# Reading the interface of a nanobody designed against ribosomal protein S6

The target is the chloroplast 30S ribosomal protein S6 of red algae (Rhodophyta), and the binder is a nanobody.

Target sequence: MILNNYETIYILRPNTSEDTSIELINSYKFIIQSHGGQNIFVQHKGRRHLSFSIKNNYDGIYVQINYEGNGVIVKALEKAMKFNDSIIRYLTIRQNLTHANIVQI

Starting design: QLQLVESGGGLVQPGGSLRLSCEASGFTTRSSIMGWYRQAPGKQRELVAHIDAIGNTDYADSVKGRFTISRDNAKNTVYLQMNSLRPEDTAIYYCATILRSDYGTGDTPIYWGKGTPVTVSS

Structure prediction before any mutation:
């Protein structure tokens, strides 16, 4: 199976409980791993309040998931996020994380 | 030691019903997401349904309205009620789970049962 590097960022409503936040991590890990995804890393990016352009300014709890997967995994993950009442927004980007090609100084 | 044991599979005629059970030992099901997957011969394993720790459920489009996932915390068991069965539902059905983990963690092992076969034929 050919895997690519993905980053999904999702935003939880500000009043989302810690239990709900952790449950979503476990649900999303399950979705990724049960479909053959791997190398997951989940980061709590904290509460955010963006003060520029009104139409893209979302207050909430930002969570980042990095993982190796494919289009099937991304589709399943975003379906779960789309239908979750605690999630305001989500975005997935395919990344080039070839750090082995970076010359260190 | 964590174990998942599926039961309740068998041979059934189209339009019939079966209830699959997945009994877990070594942890409580209420603290884990649980899922049912199925694999027909020559096909990839596919999600059927899952239920999270607080009771939220999700279903594959192919089974919506016919299958119901549920949990009995007292018995440490997750069920899949399968109604209006079709020949296309013929597969080995697997129960799966992941242990609860927090932020800053990586991959967490998926635990799979051995499967219970379901055959729907006239």
């Amino acid at each position: 199976m050919i895997l690519n590097n993905y980053e999904t960022i999702y935003i939880l409503r500000p009043n989302t409980s810690e239990d709900t936040s952790i449950e979503l991590i476990n649900s999303y890990k399950f979705i990724i791993q049960s479909h053959g995804g791997q190398n997951i890393f989940v980061q709590h990016k904290g509460r955010r309040h963006l003060s520029f352009s009104i139409k893209n300014n979302y207050d909430g709890i930002y969570v980042q998931i990095n993982y190796e997967g494919n289009g099937v995994i991304v589709k399943a993950l975003e379906k779960a996020m789309k239908f979750n009442d605690s999630i305001i927004r989500y975005l997935t980007i395919r990344q080039n994380l070839t750090h082995a090609n970076i010359v260190q100084i | 030691q964590l174990q998942l044991v599926e039961s309740g599979g068998g041979l059934v005629q189209p339009g019939g019903s079966l209830r699959l059970s997945c009994e877990a030992s070594g942890f409580t099901t209420r603290s884990s997401i649980m899922g049912w997957y199925r694999q027909a011969p020559g096909k990839q394993r596919e999600l059927v349904a899952h239920i999270d720790a607080i009771g939220n459920t999700d279903y594959a489009d192919s089974v919506k309205g016919r299958f119901t996932i549920s949990r009995d915390n007292a018995k440490n068991t997750v069920y899949l009620q399968m109604n209006s069965l079709r020949p296309e539902d013929t597969a080995i059905y697997y129960c799966a789970t992941i242990l609860r983990s927090d932020y800053g963690t990586g991959d967490t092992p998926i635990y799979w049962g051995k499967g219970t076969p379901v055959t729907v034929s006239s």

Residues are numbered sequentially along each chain, not by an antibody scheme. All structures and binding effects here are computed, and none has been measured.

The starting design lies across a target helix. Binder residues I33, Y37, A96, I98 and I110 surround the target's F30, while S101, T105, G106 and T108 in CDR3 hydrogen-bond to the target's K29. The same loop makes a salt bridge to target D19 and pairs its backbone with a target strand at V42. Each mutant is made from the best design so far and compared with it.

## 1. Mutant T108->S

T108 in CDR3 hydrogen-bonds to target K29 and, through its backbone, to target Q33. Predicted binding improves with T108->S, and the edit is carried forward.

Serine makes the same bonds, so the contacts do not explain the gain. Losing a methyl group may let the loop settle more comfortably.

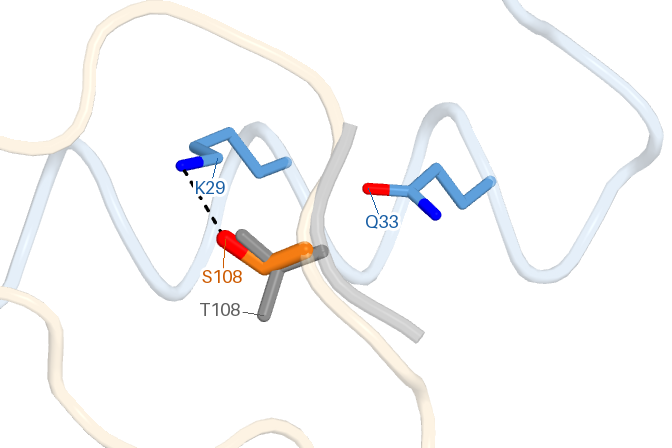
T108->S beside target K29 and Q33, with the old side chain gray, the new one orange and target residues blue. These views use one predicted model apiece and draw its polar contacts as dashes; the text counts only contacts that most of the models share.

## 2. Mutant G35->A

G35 in CDR1 only grazes target F30. The alanine mutant is expected to bind far more loosely than the best design so far and is set aside.

A35 rests against that ring, while binder I98 loses contact with target K29. Glycine probably leaves room that even a methyl group crowds, so an added contact need not help.

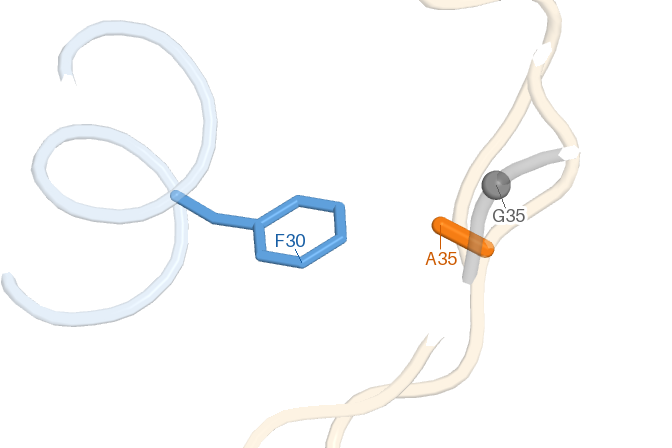
G35->A beside target F30.

## 3. Mutant R100->V

R100 in CDR3 forms a salt bridge with target D19 and lies against target I22 and N26. In silico, R100->V should lower affinity sharply, so arginine stays.

Valine merely brushes target N26, and binder D102 loses contact with target I22. A short, neutral side chain apparently replaces neither arginine's reach nor its charge.

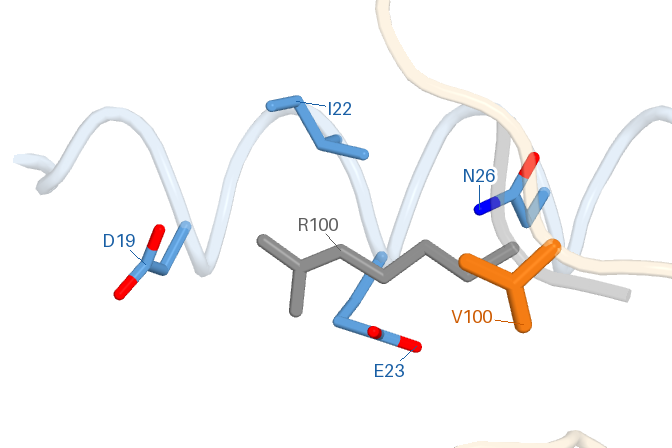
R100->V with target D19, I22, E23 and N26.

## 4. Mutant R100->L

Leucine now replaces the same arginine, the partner of target D19, I22 and N26. Of the two designs, the best so far is the better predicted binder and is retained.

L100 touches target E23 but cannot form a salt bridge, and binder S101 loses its backbone bond to target N26. Both substitutions suggest that this acidic stretch prefers a positive charge.

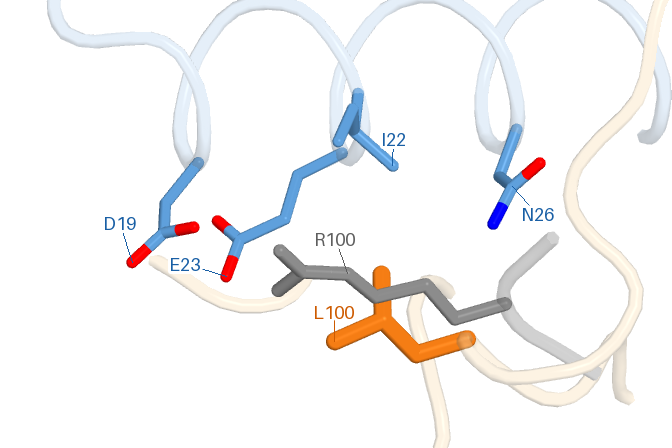
R100->L with target D19, I22, E23 and N26.

## 5. Mutant I33->T, A53->R

I33 in CDR1 contacts target S27 and F30, and A53 in CDR2 contacts target E23. Modelled binding worsens greatly with the pair, and neither edit is kept.

No reliable bound arrangement emerges. Threonine may weaken the nonpolar cover over target F30, or arginine may be too bulky despite the nearby acid, but the effects cannot be separated.

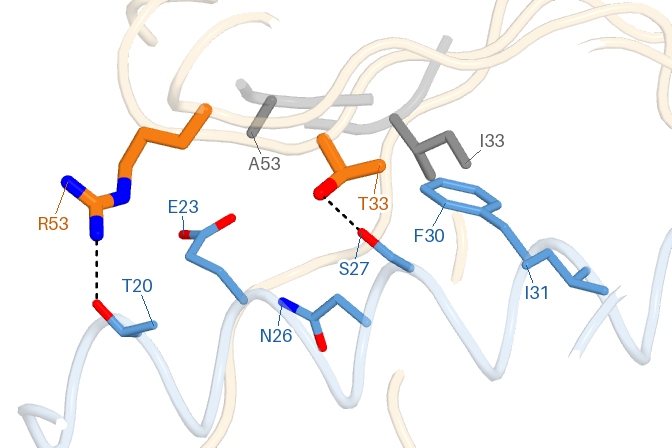
I33->T and A53->R with target T20, E23, N26, S27, F30 and I31.

## 6. Mutant N56->I, D58->N

In CDR2, N56 scarcely reaches target F83, while D58 makes a salt bridge with target K79. The double mutant is predicted to bind more tightly and becomes the best design so far.

I56 sits against target F83 and N84, N58 hydrogen-bonds to target K79, and binder R100 gains a salt bridge to target E23. Covering an aromatic ring with isoleucine plausibly outweighs the lost charge pair, although neither edit is tested alone.

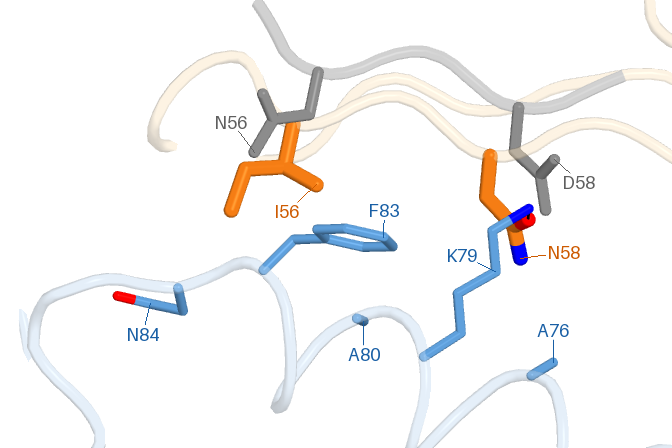
N56->I and D58->N with target A76, K79, A80, F83 and N84.

## 7. Mutant I33->P, N58->E

I33 in CDR1 rests on target S27 and F30, and N58 in CDR2 hydrogen-bonds to target K79. By computation, these edits should lower affinity, so both are dropped.

Proline touches the same residues and glutamate restores a salt bridge to target K79, but binder Y37 loses contact with target F30. Proline may distort the backbone. Whatever the cause, regaining the charge pair is not enough.

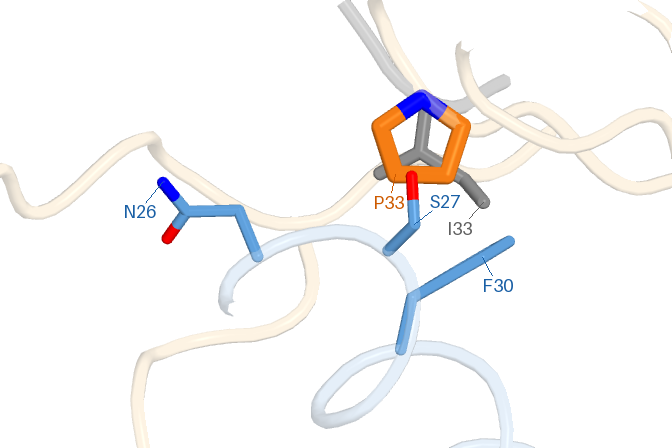
I33->P with target N26, S27 and F30.

## 8. Mutant S108->T

This edit returns threonine to CDR3, where S108 hydrogen-bonds to target K29 and Q33. Between the two, the best design so far has the stronger predicted binding, and serine stays.

Threonine keeps those bonds, but binder G104 loses a backbone bond to target N26. The result agrees with the first mutant and suggests that the extra methyl disturbs the loop's shape.

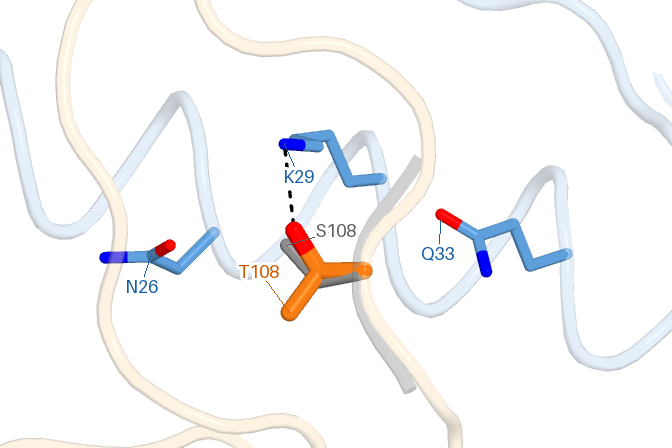
S108->T with target N26, K29 and Q33.

## 9. Mutant T97->V

T97, at the base of CDR3, has only glancing contact with target F30. Computed binding worsens markedly with T97->V, and threonine is retained.

The mutant cannot be placed on the target with confidence. Valine is nearly threonine's shape but lacks its hydroxyl, which may support the loop from within the nanobody.

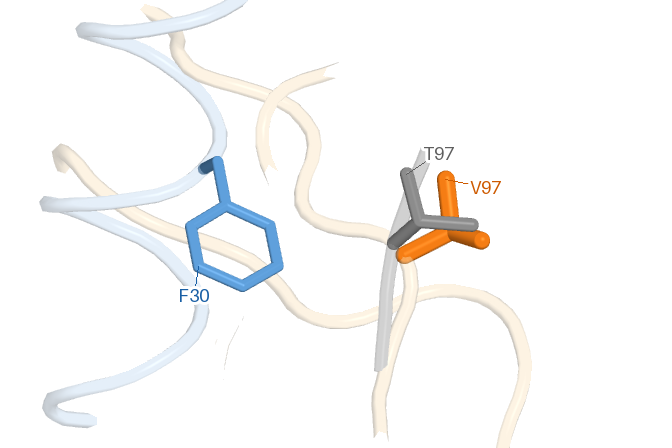
T97->V laid onto the earlier design's pose, beside target F30.

## 10. Mutant D52->T, I98->L

D52 in CDR2 lightly touches target S27, and I98 in CDR3 lies against target K29 and F30. This mutant is expected to be a much looser binder and is not kept.

T52 reaches target E23, while L98 keeps only target F30. Binder I54 and I56 lose their contacts with target N84 and F83, respectively. A shifted CDR2, a poorer fit at position 98, or both could be responsible.

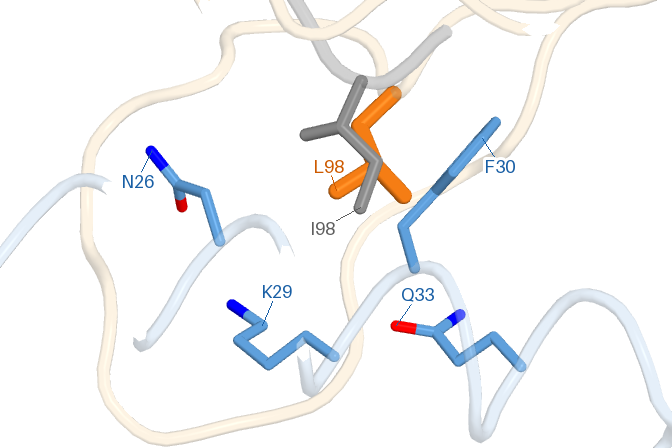
I98->L with target N26, K29, F30 and Q33.

## 11. Mutant T97->F, Y103->M

In CDR3, T97 grazes target F30, while Y103 now contacts target I22, E23 and N26 and hydrogen-bonds to that glutamate. In silico, the pair should reduce affinity greatly, and it is discarded.

The model gives no trustworthy complex. Position 97 again loses its hydroxyl, which may matter, but so may the added bulk or the loss of tyrosine's contacts.

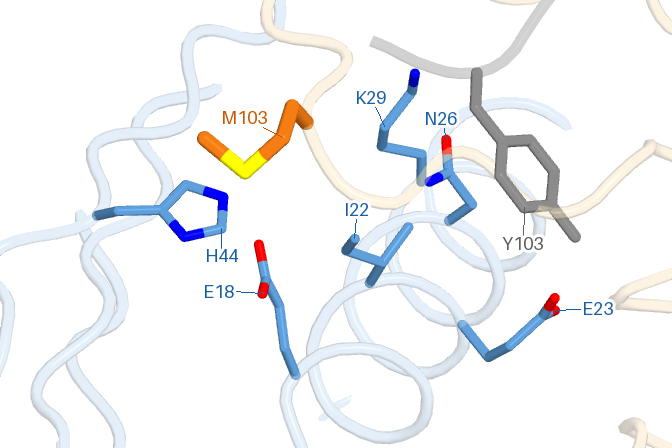
Y103->M laid onto the earlier design's pose, with target E18, I22, E23, N26, K29 and H44.

## 12. Mutant G106->M

G106 in CDR3 hydrogen-bonds through its backbone to target K29. Of the two designs, the best so far is by a wide margin the better predicted binder, so glycine stays.

The mutant has no dependable placement. Glycine allows backbone turns that other residues resist, and the loop may need such a turn here.

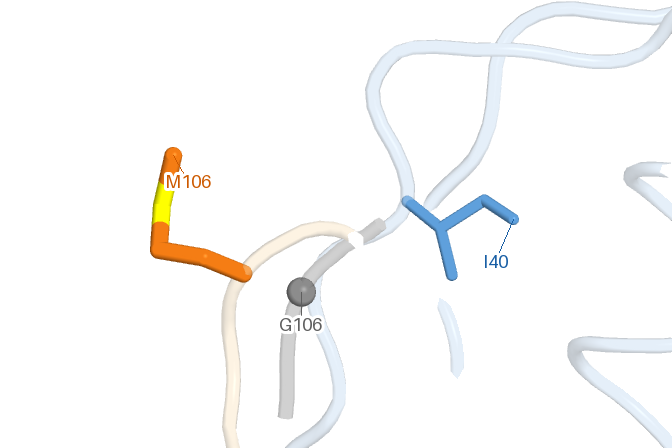
G106->M beside target I40.

## 13. Mutant S108->D

S108 in CDR3 bonds to target K29 and, by its backbone, to target Q33. Predicted binding worsens steeply with S108->D, and the edit is dropped.

Aspartate looks like a natural partner for lysine, yet no convincing complex forms. Perhaps this spot has too little room, or too little water, for a carboxylate. Tight space would also fit serine's advantage over threonine.

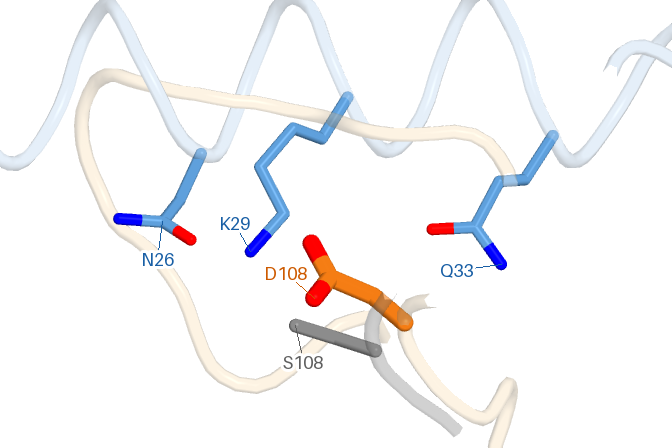
S108->D laid onto the earlier design's pose, with target N26, K29 and Q33.

## 14. Mutant T29->F

T29 in CDR1 has no consistent contact with the target. The phenylalanine mutant is predicted to bind more tightly and becomes the best design so far.

F29 makes no lasting contact either. Elsewhere, binder L47 gains contact with target S34, and binder H50 meets target F30 and hydrogen-bonds to target H35. Binder Y37 gives up its contact with target F30 and its bond to target S34. The benefit seems indirect, perhaps through a reshaped CDR1 that changes how the nanobody sits.

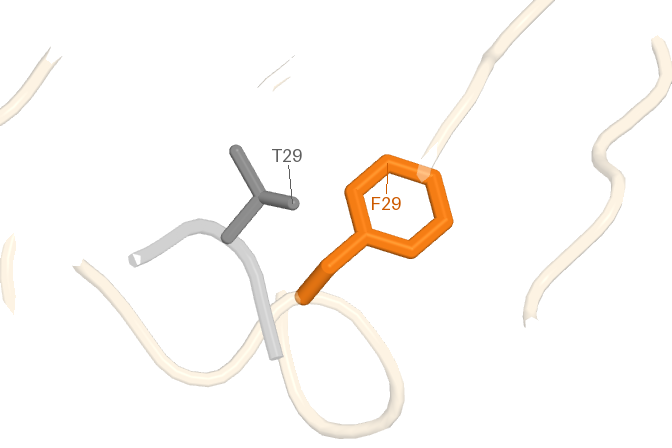
T29->F, with no target residue near enough to draw.

## 15. Mutant I98->Q, G106->S

In CDR3, I98 now contacts target N26, K29 and F30, and the G106 backbone bonds to that same lysine. By computation, the edits should lower affinity substantially, and neither is kept.

The bound arrangement is too uncertain to read. Glutamine brings a polar group to a nonpolar contact, and serine may restrict the glycine turn, so either could be at fault.

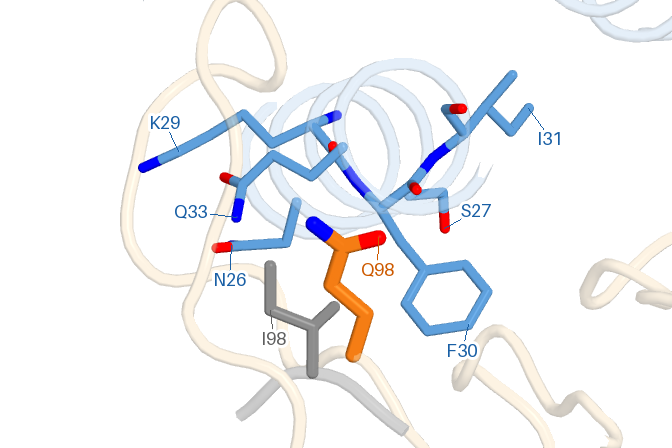
I98->Q laid onto the earlier design's pose, with target N26, S27, K29, F30, I31 and Q33.

## 16. Mutant I54->T, G106->W

I54 in CDR2 rests on target N84, and G106 in CDR3 bonds to target K29. Set against this mutant, the best design so far is much the stronger predicted binder and stays.

T54 hardly reaches target N84. W106 keeps the backbone bond and spreads over target N39, I40 and F41, but binder G104 loses its bond to target K29 and binder T105 leaves target F41. Tryptophan may displace its neighbours, though the edit at 54 could contribute.

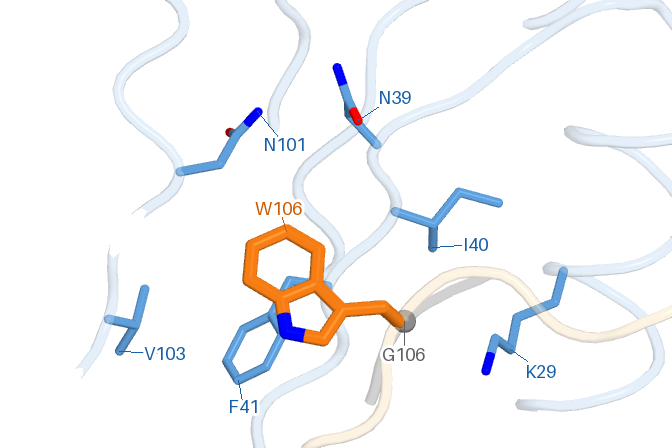
G106->W with target K29, N39, I40, F41, N101 and V103.

## 17. Mutant S31->L, H50->F

S31 in CDR1 touches target E23. H50 in CDR2 lies against target F30, I31 and H35, hydrogen-bonding to the last. Modelled binding worsens greatly with these edits, and both are dropped.

L31 only skims target E23, and F50 keeps target F30 and I31 but loses H35. Phenylalanine cannot supply histidine's hydrogen bond, and leucine is a poor partner for an acid, so both may carry a cost.

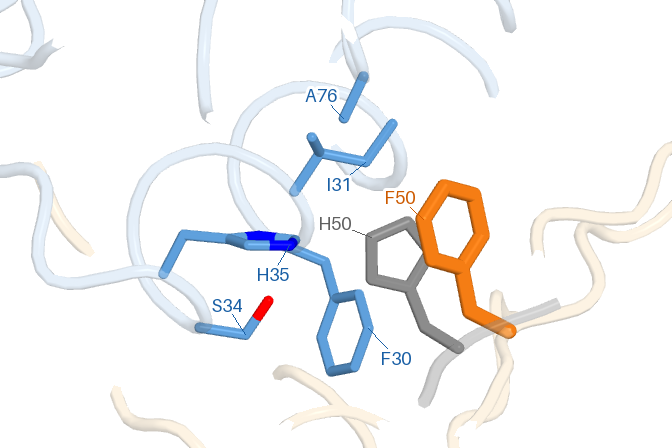
H50->F with target F30, I31, S34, H35 and A76.

## What this target wants from a binder

The best design overall carries T29->F, N56->I, D58->N and T108->S. It is predicted to bind far better than the start, and its interface is modelled with confidence.

Final design: QLQLVESGGGLVQPGGSLRLSCEASGFTFRSSIMGWYRQAPGKQRELVAHIDAIGITNYADSVKGRFTISRDNAKNTVYLQMNSLRPEDTAIYYCATILRSDYGTGDSPIYWGKGTPVTVSS

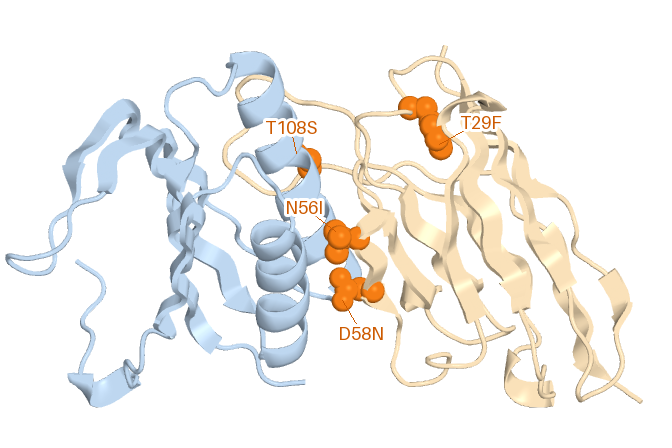
The final complex, with the target pale blue, the binder pale orange and the side chains that differ from the start as orange spheres.

The predictions favor nonpolar cover around target F30, supplied by binder I33, A96, I98 and I110, with G35 apparently leaving space and H50 adding a bond to target H35. At target K29 they favor small hydrogen-bonding partners: the backbones of binder G104 and G106, and serine at 108. The target's acidic D19 and E23 suit a long, positive side chain at binder position 100. Near target K79 and F83, the binder pair I56 and N58 does well without a salt bridge. Binder F29 and T97 are preferred despite little or no direct contact.

The predictions argue against adding a methyl at binder position 35, replacing R100 with an aliphatic residue, putting threonine or aspartate at 108, and giving up G106 or the hydroxyl of T97. Extra contacts appear to help only when the loops can keep their fit around the target helix.